# Tuning a minibinder against a Bacillota phage protein

The target is a phage protein from Bacillota, or possibly one domain of it.

Target sequence: MLAHLSSNFIISEQEKGYKVMEEKNKQTIANKKWQEKNREHARYLSNRSTGRNFIKKHATLDDIEELESLIEIRKKELENL

Starting binder: SREEFQLLYERAKYLLLLVDAREATEAHYEEFVRLARGLIAPGDVPAQRIFDIAARIAQRYLRNGKKPIPEEEVDAALDEVQRIYDEAMN

Modelled complex:
């Protein structure tokens, strides 16, 4: 009798644990779906920030000259789309 | 957990990048706040600091009619978020 009550109590505690774990998993799954949906745009913004910071803080005059050429090439490519 | 802290960091960085690009909306901010409530444990100072940095800049941007935040401020916020993250993960 007491062993059955203890087993039922343990099952109830496991059921509560499953419910808490289920809510955590649901939040994690929702976050992963959000990240997949936004992954490409986040990468785009991160690359943009990195490029801007390189130009602003690190680029040498030689780097700037090269980047100016690349920008002009890219502009012409986009104008022809 | 380590995974939760990384997720908070990534979402804070994204919100700051959205502000920098003048793309942030009230919905982006509200989703970030809701996410952070589930990710930040009591007493988690590094996580709380990362949240505060991103939330304050996004709030200011949104409450000021989406007036651009000076690039230097967003850059400084991104650098500080990165510093906090690197220190806590290492």
């Amino acid at each position: 009798m007491l062993a059955h009550l203890s087993s039922n109590f343990i099952i109830s505690e496991q059921e509560k644990g499953y419910k808490v774990m289920e809510e955590k998993n649901k939040q994690t799954i929702a976050n992963k779906k959000w990240q997949e949906k936004n992954r490409e745009h986040a990468r785009y913004l991160s690359n943009r920030s990195t490029g801007r910071n390189f130009i602003k803080k690190h680029a040498t005059l030689d780097d700037i000259e090269e980047l100016e050429s690349l920008i002009e090439i890219r502009k012409k490519e986009l104008e022809n789309l | 957990s380590r995974e939760e802290f990384q997720l908070l960091y990534e979402r804070a960085k994204y919100l700051l990048l959205l502000v920098d690009a003048r793309e942030a909306t009230e919905a982006h901010y509200e989703e970030f706040v809701r996410l952070a409530r589930g990710l930040i444990a009591p007493g988690d100072v590094p996580a709380q600091r990362i949240f505060d940095i991103a939330a304050r800049i996004a709030q200011r941007y949104l409450r000021n009619g989406k007036k651009p935040i000076p690039e230097e401020e967003v850059d400084a916020a991104l650098d500080e978020v990165q510093r906090i993250y690197d220190e806590a993960m290492n």

The structures, and every verdict on binding, are computer predictions rather than measurements.

## Helix 1 and its surroundings

For the R22G+A27S mutant, binding to the target probably persists unchanged. Neither binder position, one in a loop and one in helix 2, holds a lasting contact before or after. The starting design remains the baseline.

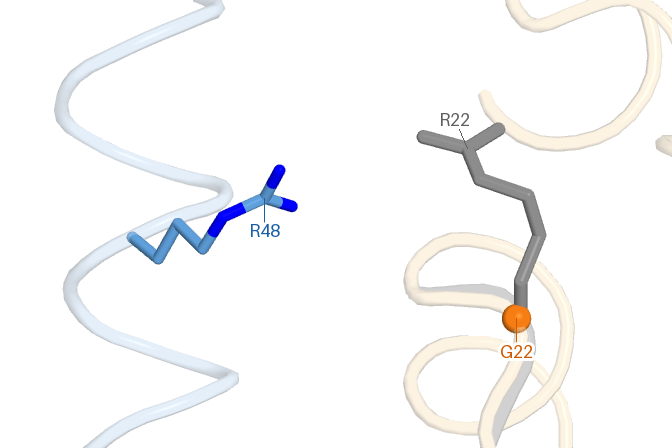
R22G near target R48, with the old side chain gray, the new one orange and target residues blue. Throughout, dashed lines are the polar contacts of just the one model drawn; only those that persist from model to model count as bonds in the text.

The way I read the prediction, L17I+E23V is a loss for binding. In the baseline, L17 on helix 1 rests against target L45 and S46, while the loop residue E23 hydrogen-bonds to target H41. The mutant cannot be placed reliably. Isoleucine branches closer to the backbone and valine cannot form that bond, so either could be responsible.

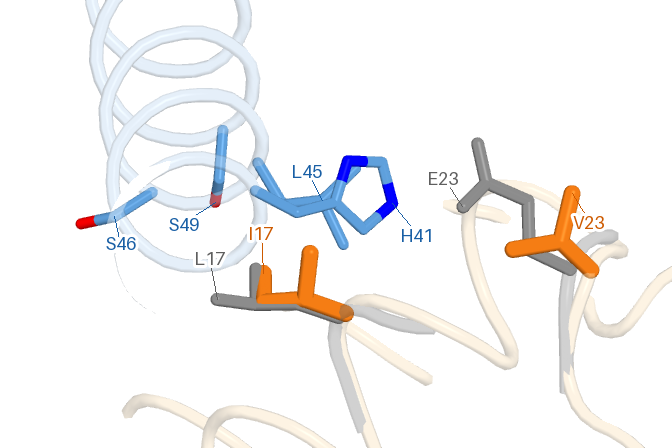
L17I+E23V overlaid on the earlier pose, with target H41, L45, S46 and S49.

Next comes K13F, which hurts predicted binding. K13, on helix 1, only grazes target S46, yet phenylalanine leaves the binder's placement uncertain. So faint a contact does not explain the loss.

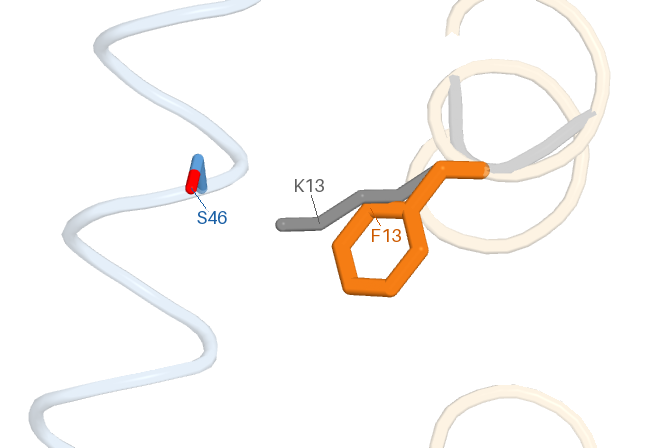
K13F overlaid on the earlier pose, beside target S46.

Following G38A, the binder is expected to hold the target about as strongly as before. This helix 2 position stops brushing target K24 and Q27, and binder E31 loses its hydrogen bond to target W34. Both seem dispensable, and the baseline stays.

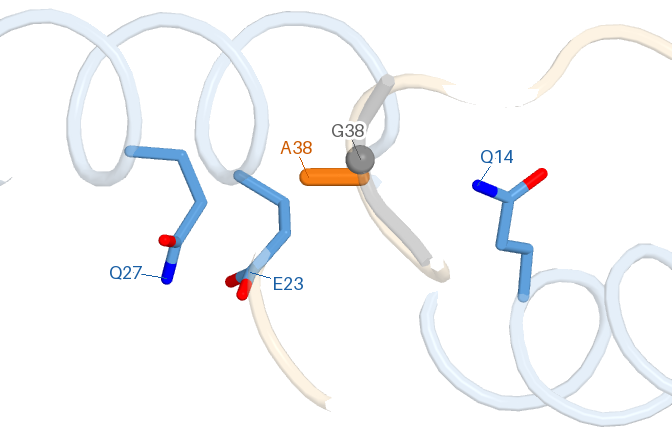
G38A with the old binder overlaid on the new pose, near target Q14, E23 and Q27.

Y14L+A21H is a predicted loss for binding. Y14 on helix 1 nestles among target W34, N38, H41, A42 and L45 and hydrogen-bonds to N38, whereas binder A21 just skims target L45 and R48. No dependable pose emerges for the mutant. Losing tyrosine's broad ring and hydroxyl is my first suspect, though the larger histidine may contribute.

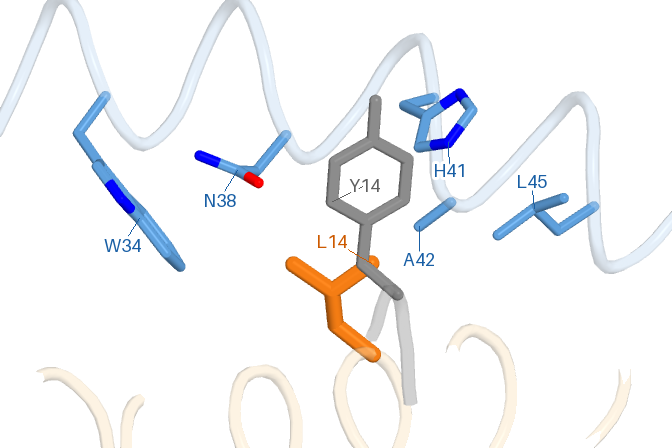
Y14L among target W34, N38, H41, A42 and L45.

## The interface rim

For D79S, binding probably stays about the same. D79 on helix 4 has only a glancing contact with target K57, and serine has nothing lasting. This charge appears to add little, and the baseline stands.

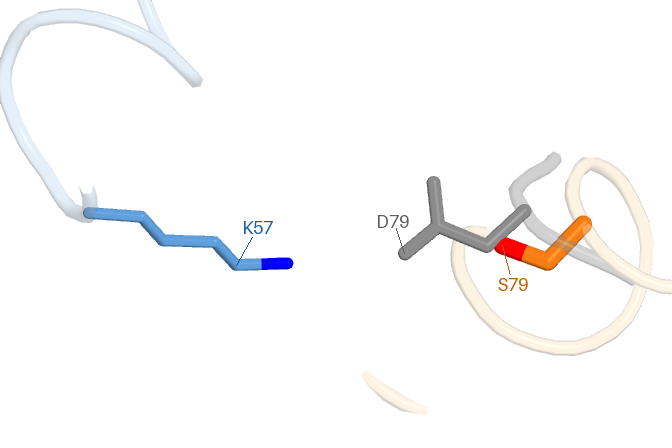
D79S beside target K57.

As I read the prediction, A41S+V45E is a non-event for binding. These binder positions, in a loop and helix 3, do not engage the target in either form, which likely explains the indifference. Neither substitution is kept.

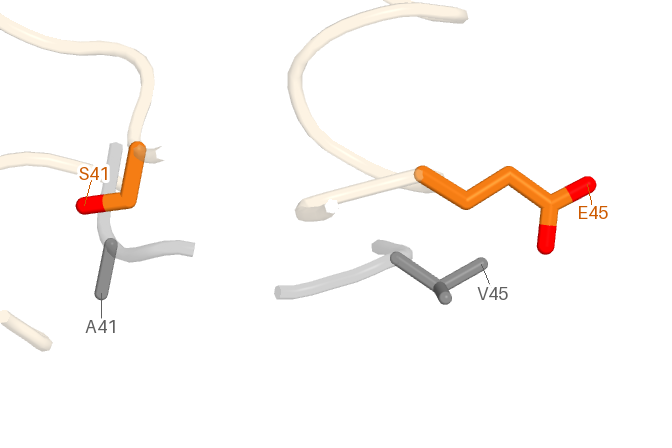
A41S+V45E, with no target residue near enough to show.

Then there is E4W, which helps predicted binding. Near the start of helix 1, glutamate forms a salt bridge with target K24. Tryptophan instead lies against target K24 and Q27 and hydrogen-bonds to Q27. Binder L7 and L35 also reach target Q27, and binder R11 gains a hydrogen bond to target N31. A large ring covering these long side chains seems worth more than one charge pair. E4W joins the baseline.

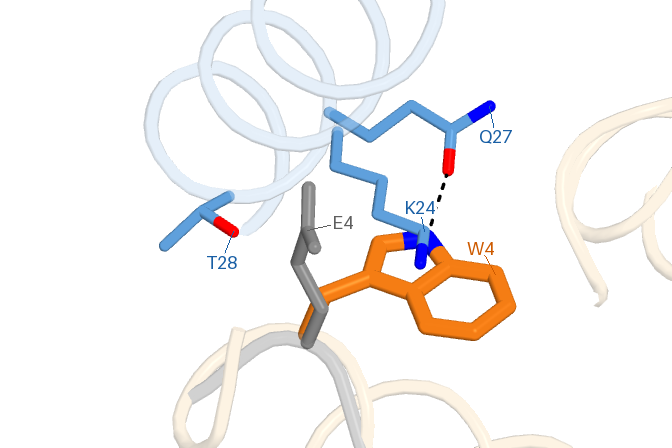
E4W with the old binder overlaid on the new pose, beside target K24, Q27 and T28.

After L78D, modelled binding is about as strong as before. This helix 4 position gives up a light touch on target S49, and other contacts reshuffle. Binder E23 gains a salt bridge to target R48 while binder D20 loses one to target R52, and binder A21 replaces Y14 against target L45. The changes may cancel, and the baseline stays.

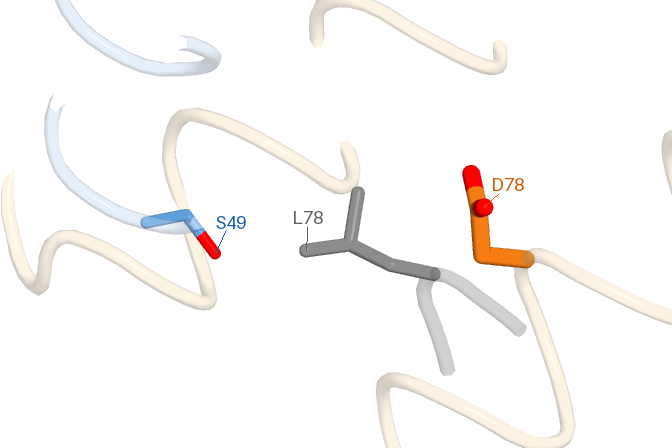
L78D beside target S49.

## Around target W34 and K37

E10D+R11I is a large predicted gain for binding. On helix 1, E10 hydrogen-bonds to target Q35, while R11 hydrogen-bonds to target N31 and leans on W34. Both bonds disappear: D10 only skims target W34, and I11 sits against it. Binder L7 trades target Q27 for W34 and Q35, and binder W4 loses its hydrogen bond to Q27.

A snugger nonpolar surface around the target's tryptophan plausibly outweighs those bonds, although neither substitution is tested alone. Both enter the baseline.

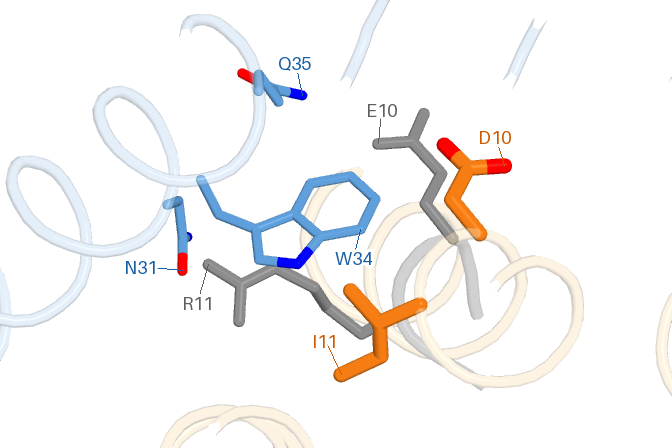
E10D+R11I beside target N31, W34 and Q35.

For A27E+F32G, binding probably improves. Neither helix 2 position has a lasting target contact beforehand. E27 now forms a salt bridge with target K37, while G32 stays out of contact. The new charge pair is a tempting explanation, but removing phenylalanine could also alter how the binder's helices settle. Both are carried forward.

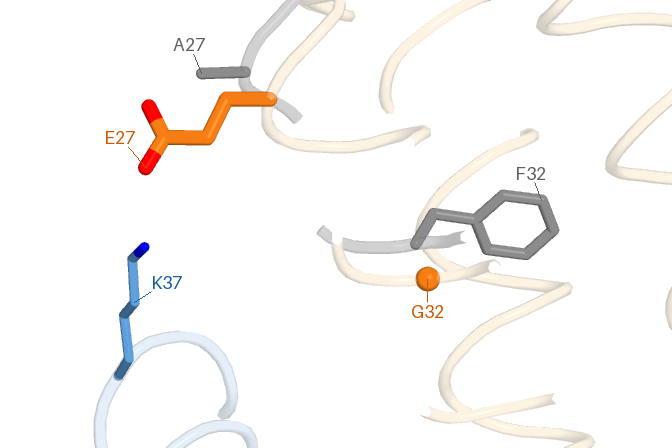
A27E+F32G with target K37.

## Helices 2 and 4

Going by the prediction, I see L39W as a heavy loss for binding. L39 on helix 2 lightly brushes target Q27 and N31. Tryptophan presses against target K24 and Q27 and hydrogen-bonds to Q27, but binder W4 loses its own contact with Q27. The two rings may be competing for one patch, so added contacts need not mean a better interface.

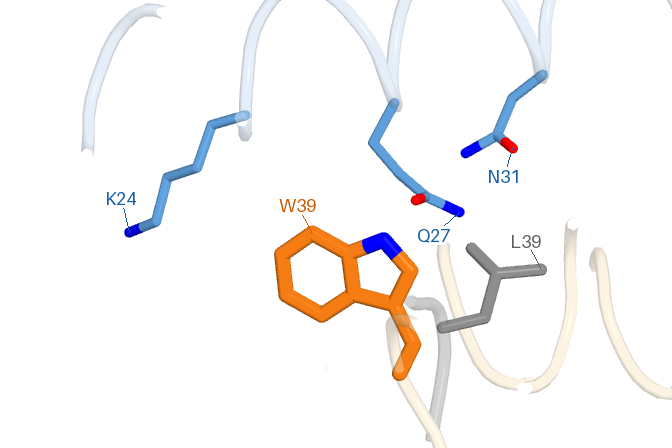
L39W beside target K24, Q27 and N31.

Next is Y29R+E71D, which neither helps nor hurts predicted binding. Position 29 on helix 2 stays clear of the target. On helix 4, the shorter D71 keeps both salt bridges to target R52 and K56, suggesting that either acid will do. Binder D20 gains a bridge to target R48 and binder E27 loses its bridge to K37, so that pairing may be replaceable. The baseline is unchanged.

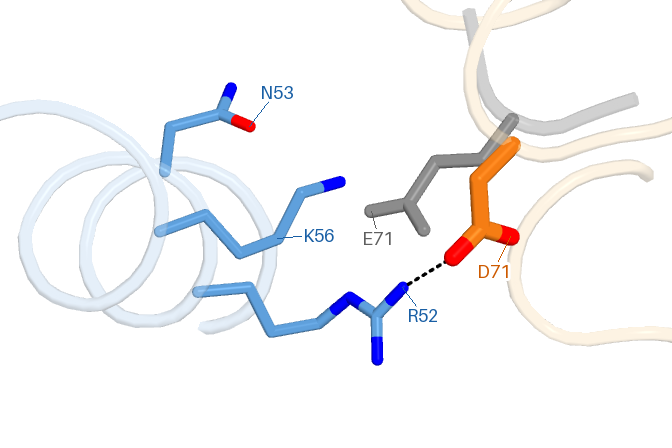
E71D with target R52, N53 and K56.

## The central face and the loop beside it

Following L17H+G38A, the binder is expected to bind much more weakly. H17 still meets target L45 and S46, while A38 loses a faint contact with target Q27. Binder E3 picks up hydrogen bonds to target T28 and N31, but binder L7, E27 and E31 lose contacts with target Q35, K37 and W34, respectively. G38A was harmless on an earlier baseline, so I suspect that polar histidine suits the patch less well than leucine.

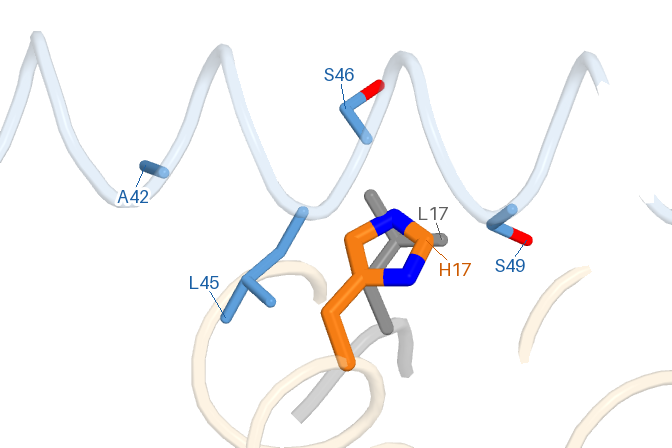
L17H beside target A42, L45, S46 and S49.

E23M+E31K is a large predicted loss for binding, and the mutant has no trustworthy pose. Methionine removes the loop's acidic partner for target H41. On helix 2, baseline E31 rests on target W34 and forms a salt bridge with K37, so lysine would put like charges together. Either change could do the damage.

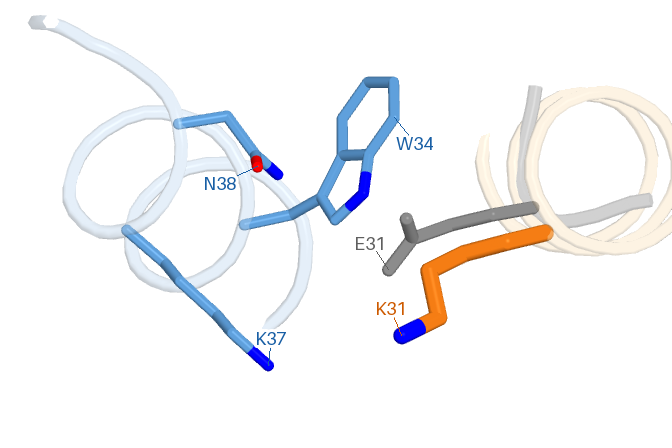
E31K near target W34, K37 and N38.

For L35R, binding probably deteriorates sharply. L35 on helix 2 fits against target A30 and W34. Arginine keeps the W34 contact and hydrogen-bonds to target N31, but leaves A30. Binder D10 and D20 gain hydrogen bonds, yet binder W4 loses target Q27, and binder E27 and E31 both lose target K37. A long, charged side chain seems to disrupt a spot better filled by a compact hydrophobic one.

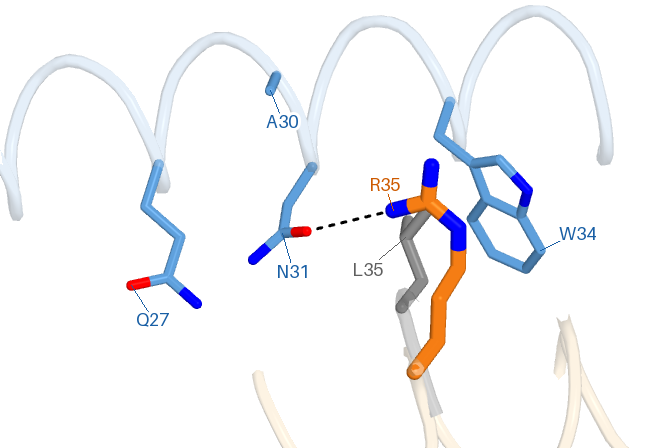
L35R among target Q27, A30, N31 and W34.

My reading of the prediction is that E23W+L39F is a major loss for binding. The binder cannot be positioned with any certainty. Tryptophan replaces the loop glutamate that bonds to target H41, and phenylalanine adds bulk near target Q27 and N31. Both positions have fared badly in other mutants, so the blame cannot be assigned.

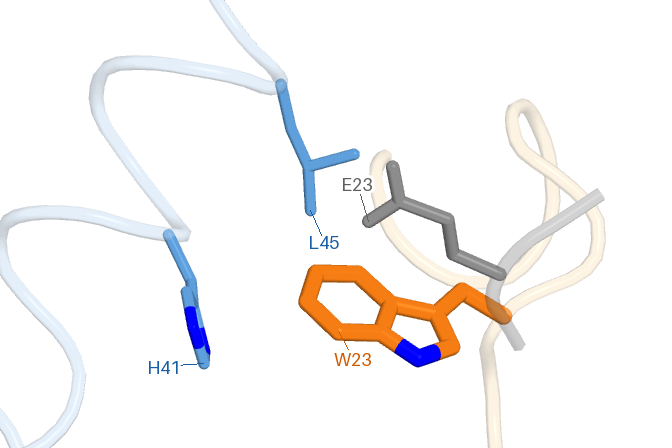
E23W near target H41 and L45.

## The backbone of helix 1

Then comes D10P, which hurts predicted binding. Proline makes fuller contact with target W34 than aspartate does, but binder W4 loses target Q27, and binder L7 loses target W34 and Q35. Proline lacks the backbone hydrogen that helps hold a helix together, so it may distort this stretch.

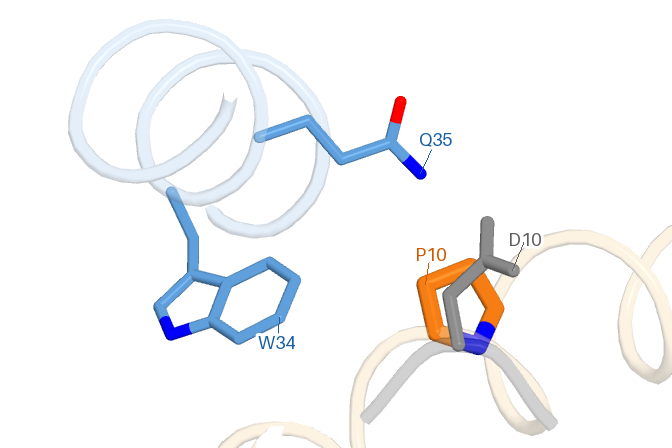
D10P beside target W34 and Q35.

With I11P+L35R, modelled binding is far weaker, and no reliable pose is found. Both substitutions remove hydrophobic partners of target W34. L35R is already very costly alone, so the proline's share is unknown.

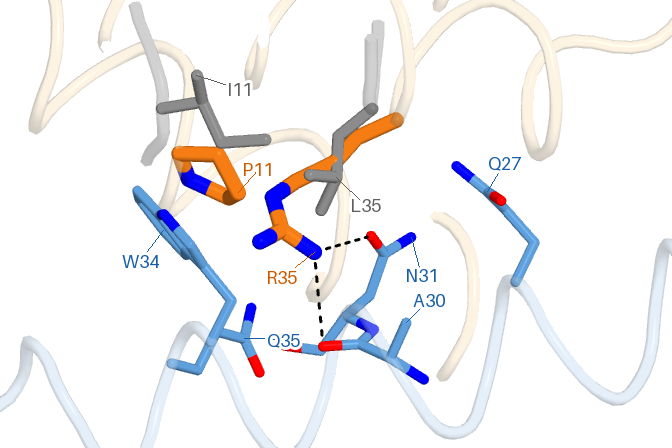
I11P+L35R near target Q27, A30, N31, W34 and Q35.

## What this target wants

The best design carries E4W+E10D+R11I+A27E+F32G. Its interface is modelled with confidence, and its predicted binding is far better than that of the starting design.

Final binder: SREWFQLLYDIAKYLLLLVDAREATEEHYEEGVRLARGLIAPGDVPAQRIFDIAARIAQRYLRNGKKPIPEEEVDAALDEVQRIYDEAMN

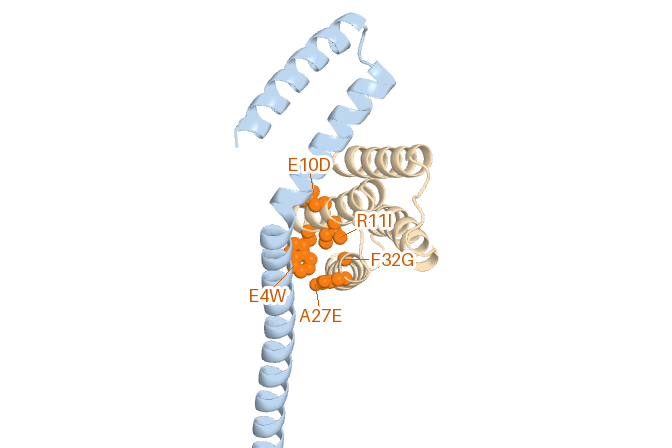
The final complex, with the target pale blue, the binder pale orange and side chains changed from the start as orange spheres.

The predictions favor a largely nonpolar face laid along the target's helix. Binder L7, I11 and L35 surround target W34, and binder W4 covers target Q27. Binder Y14 spans target W34 to L45, with binder L17 and L18 completing the cover of L45. That suggests aromatic rings at positions 4 and 14 and aliphatic side chains at the rest, though L7 and L18 are never varied.

Around this face, the predictions favor acids: binder E27 and E31 for target K37, binder E71 or D71 for target R52 and K56, and binder D75 for target K57. Binder E23, which bonds to target H41, also looks worth keeping, although it is only ever replaced alongside another substitution.

They argue against arginine at binder position 35, phenylalanine at 13, proline at 10, and a tryptophan at 39 competing with W4. Less certainly, they discourage replacing the binder's Y14 or L17, or reversing the charge at 31. Extra hydrogen bonds appear to be poor compensation for disturbing the nonpolar fit.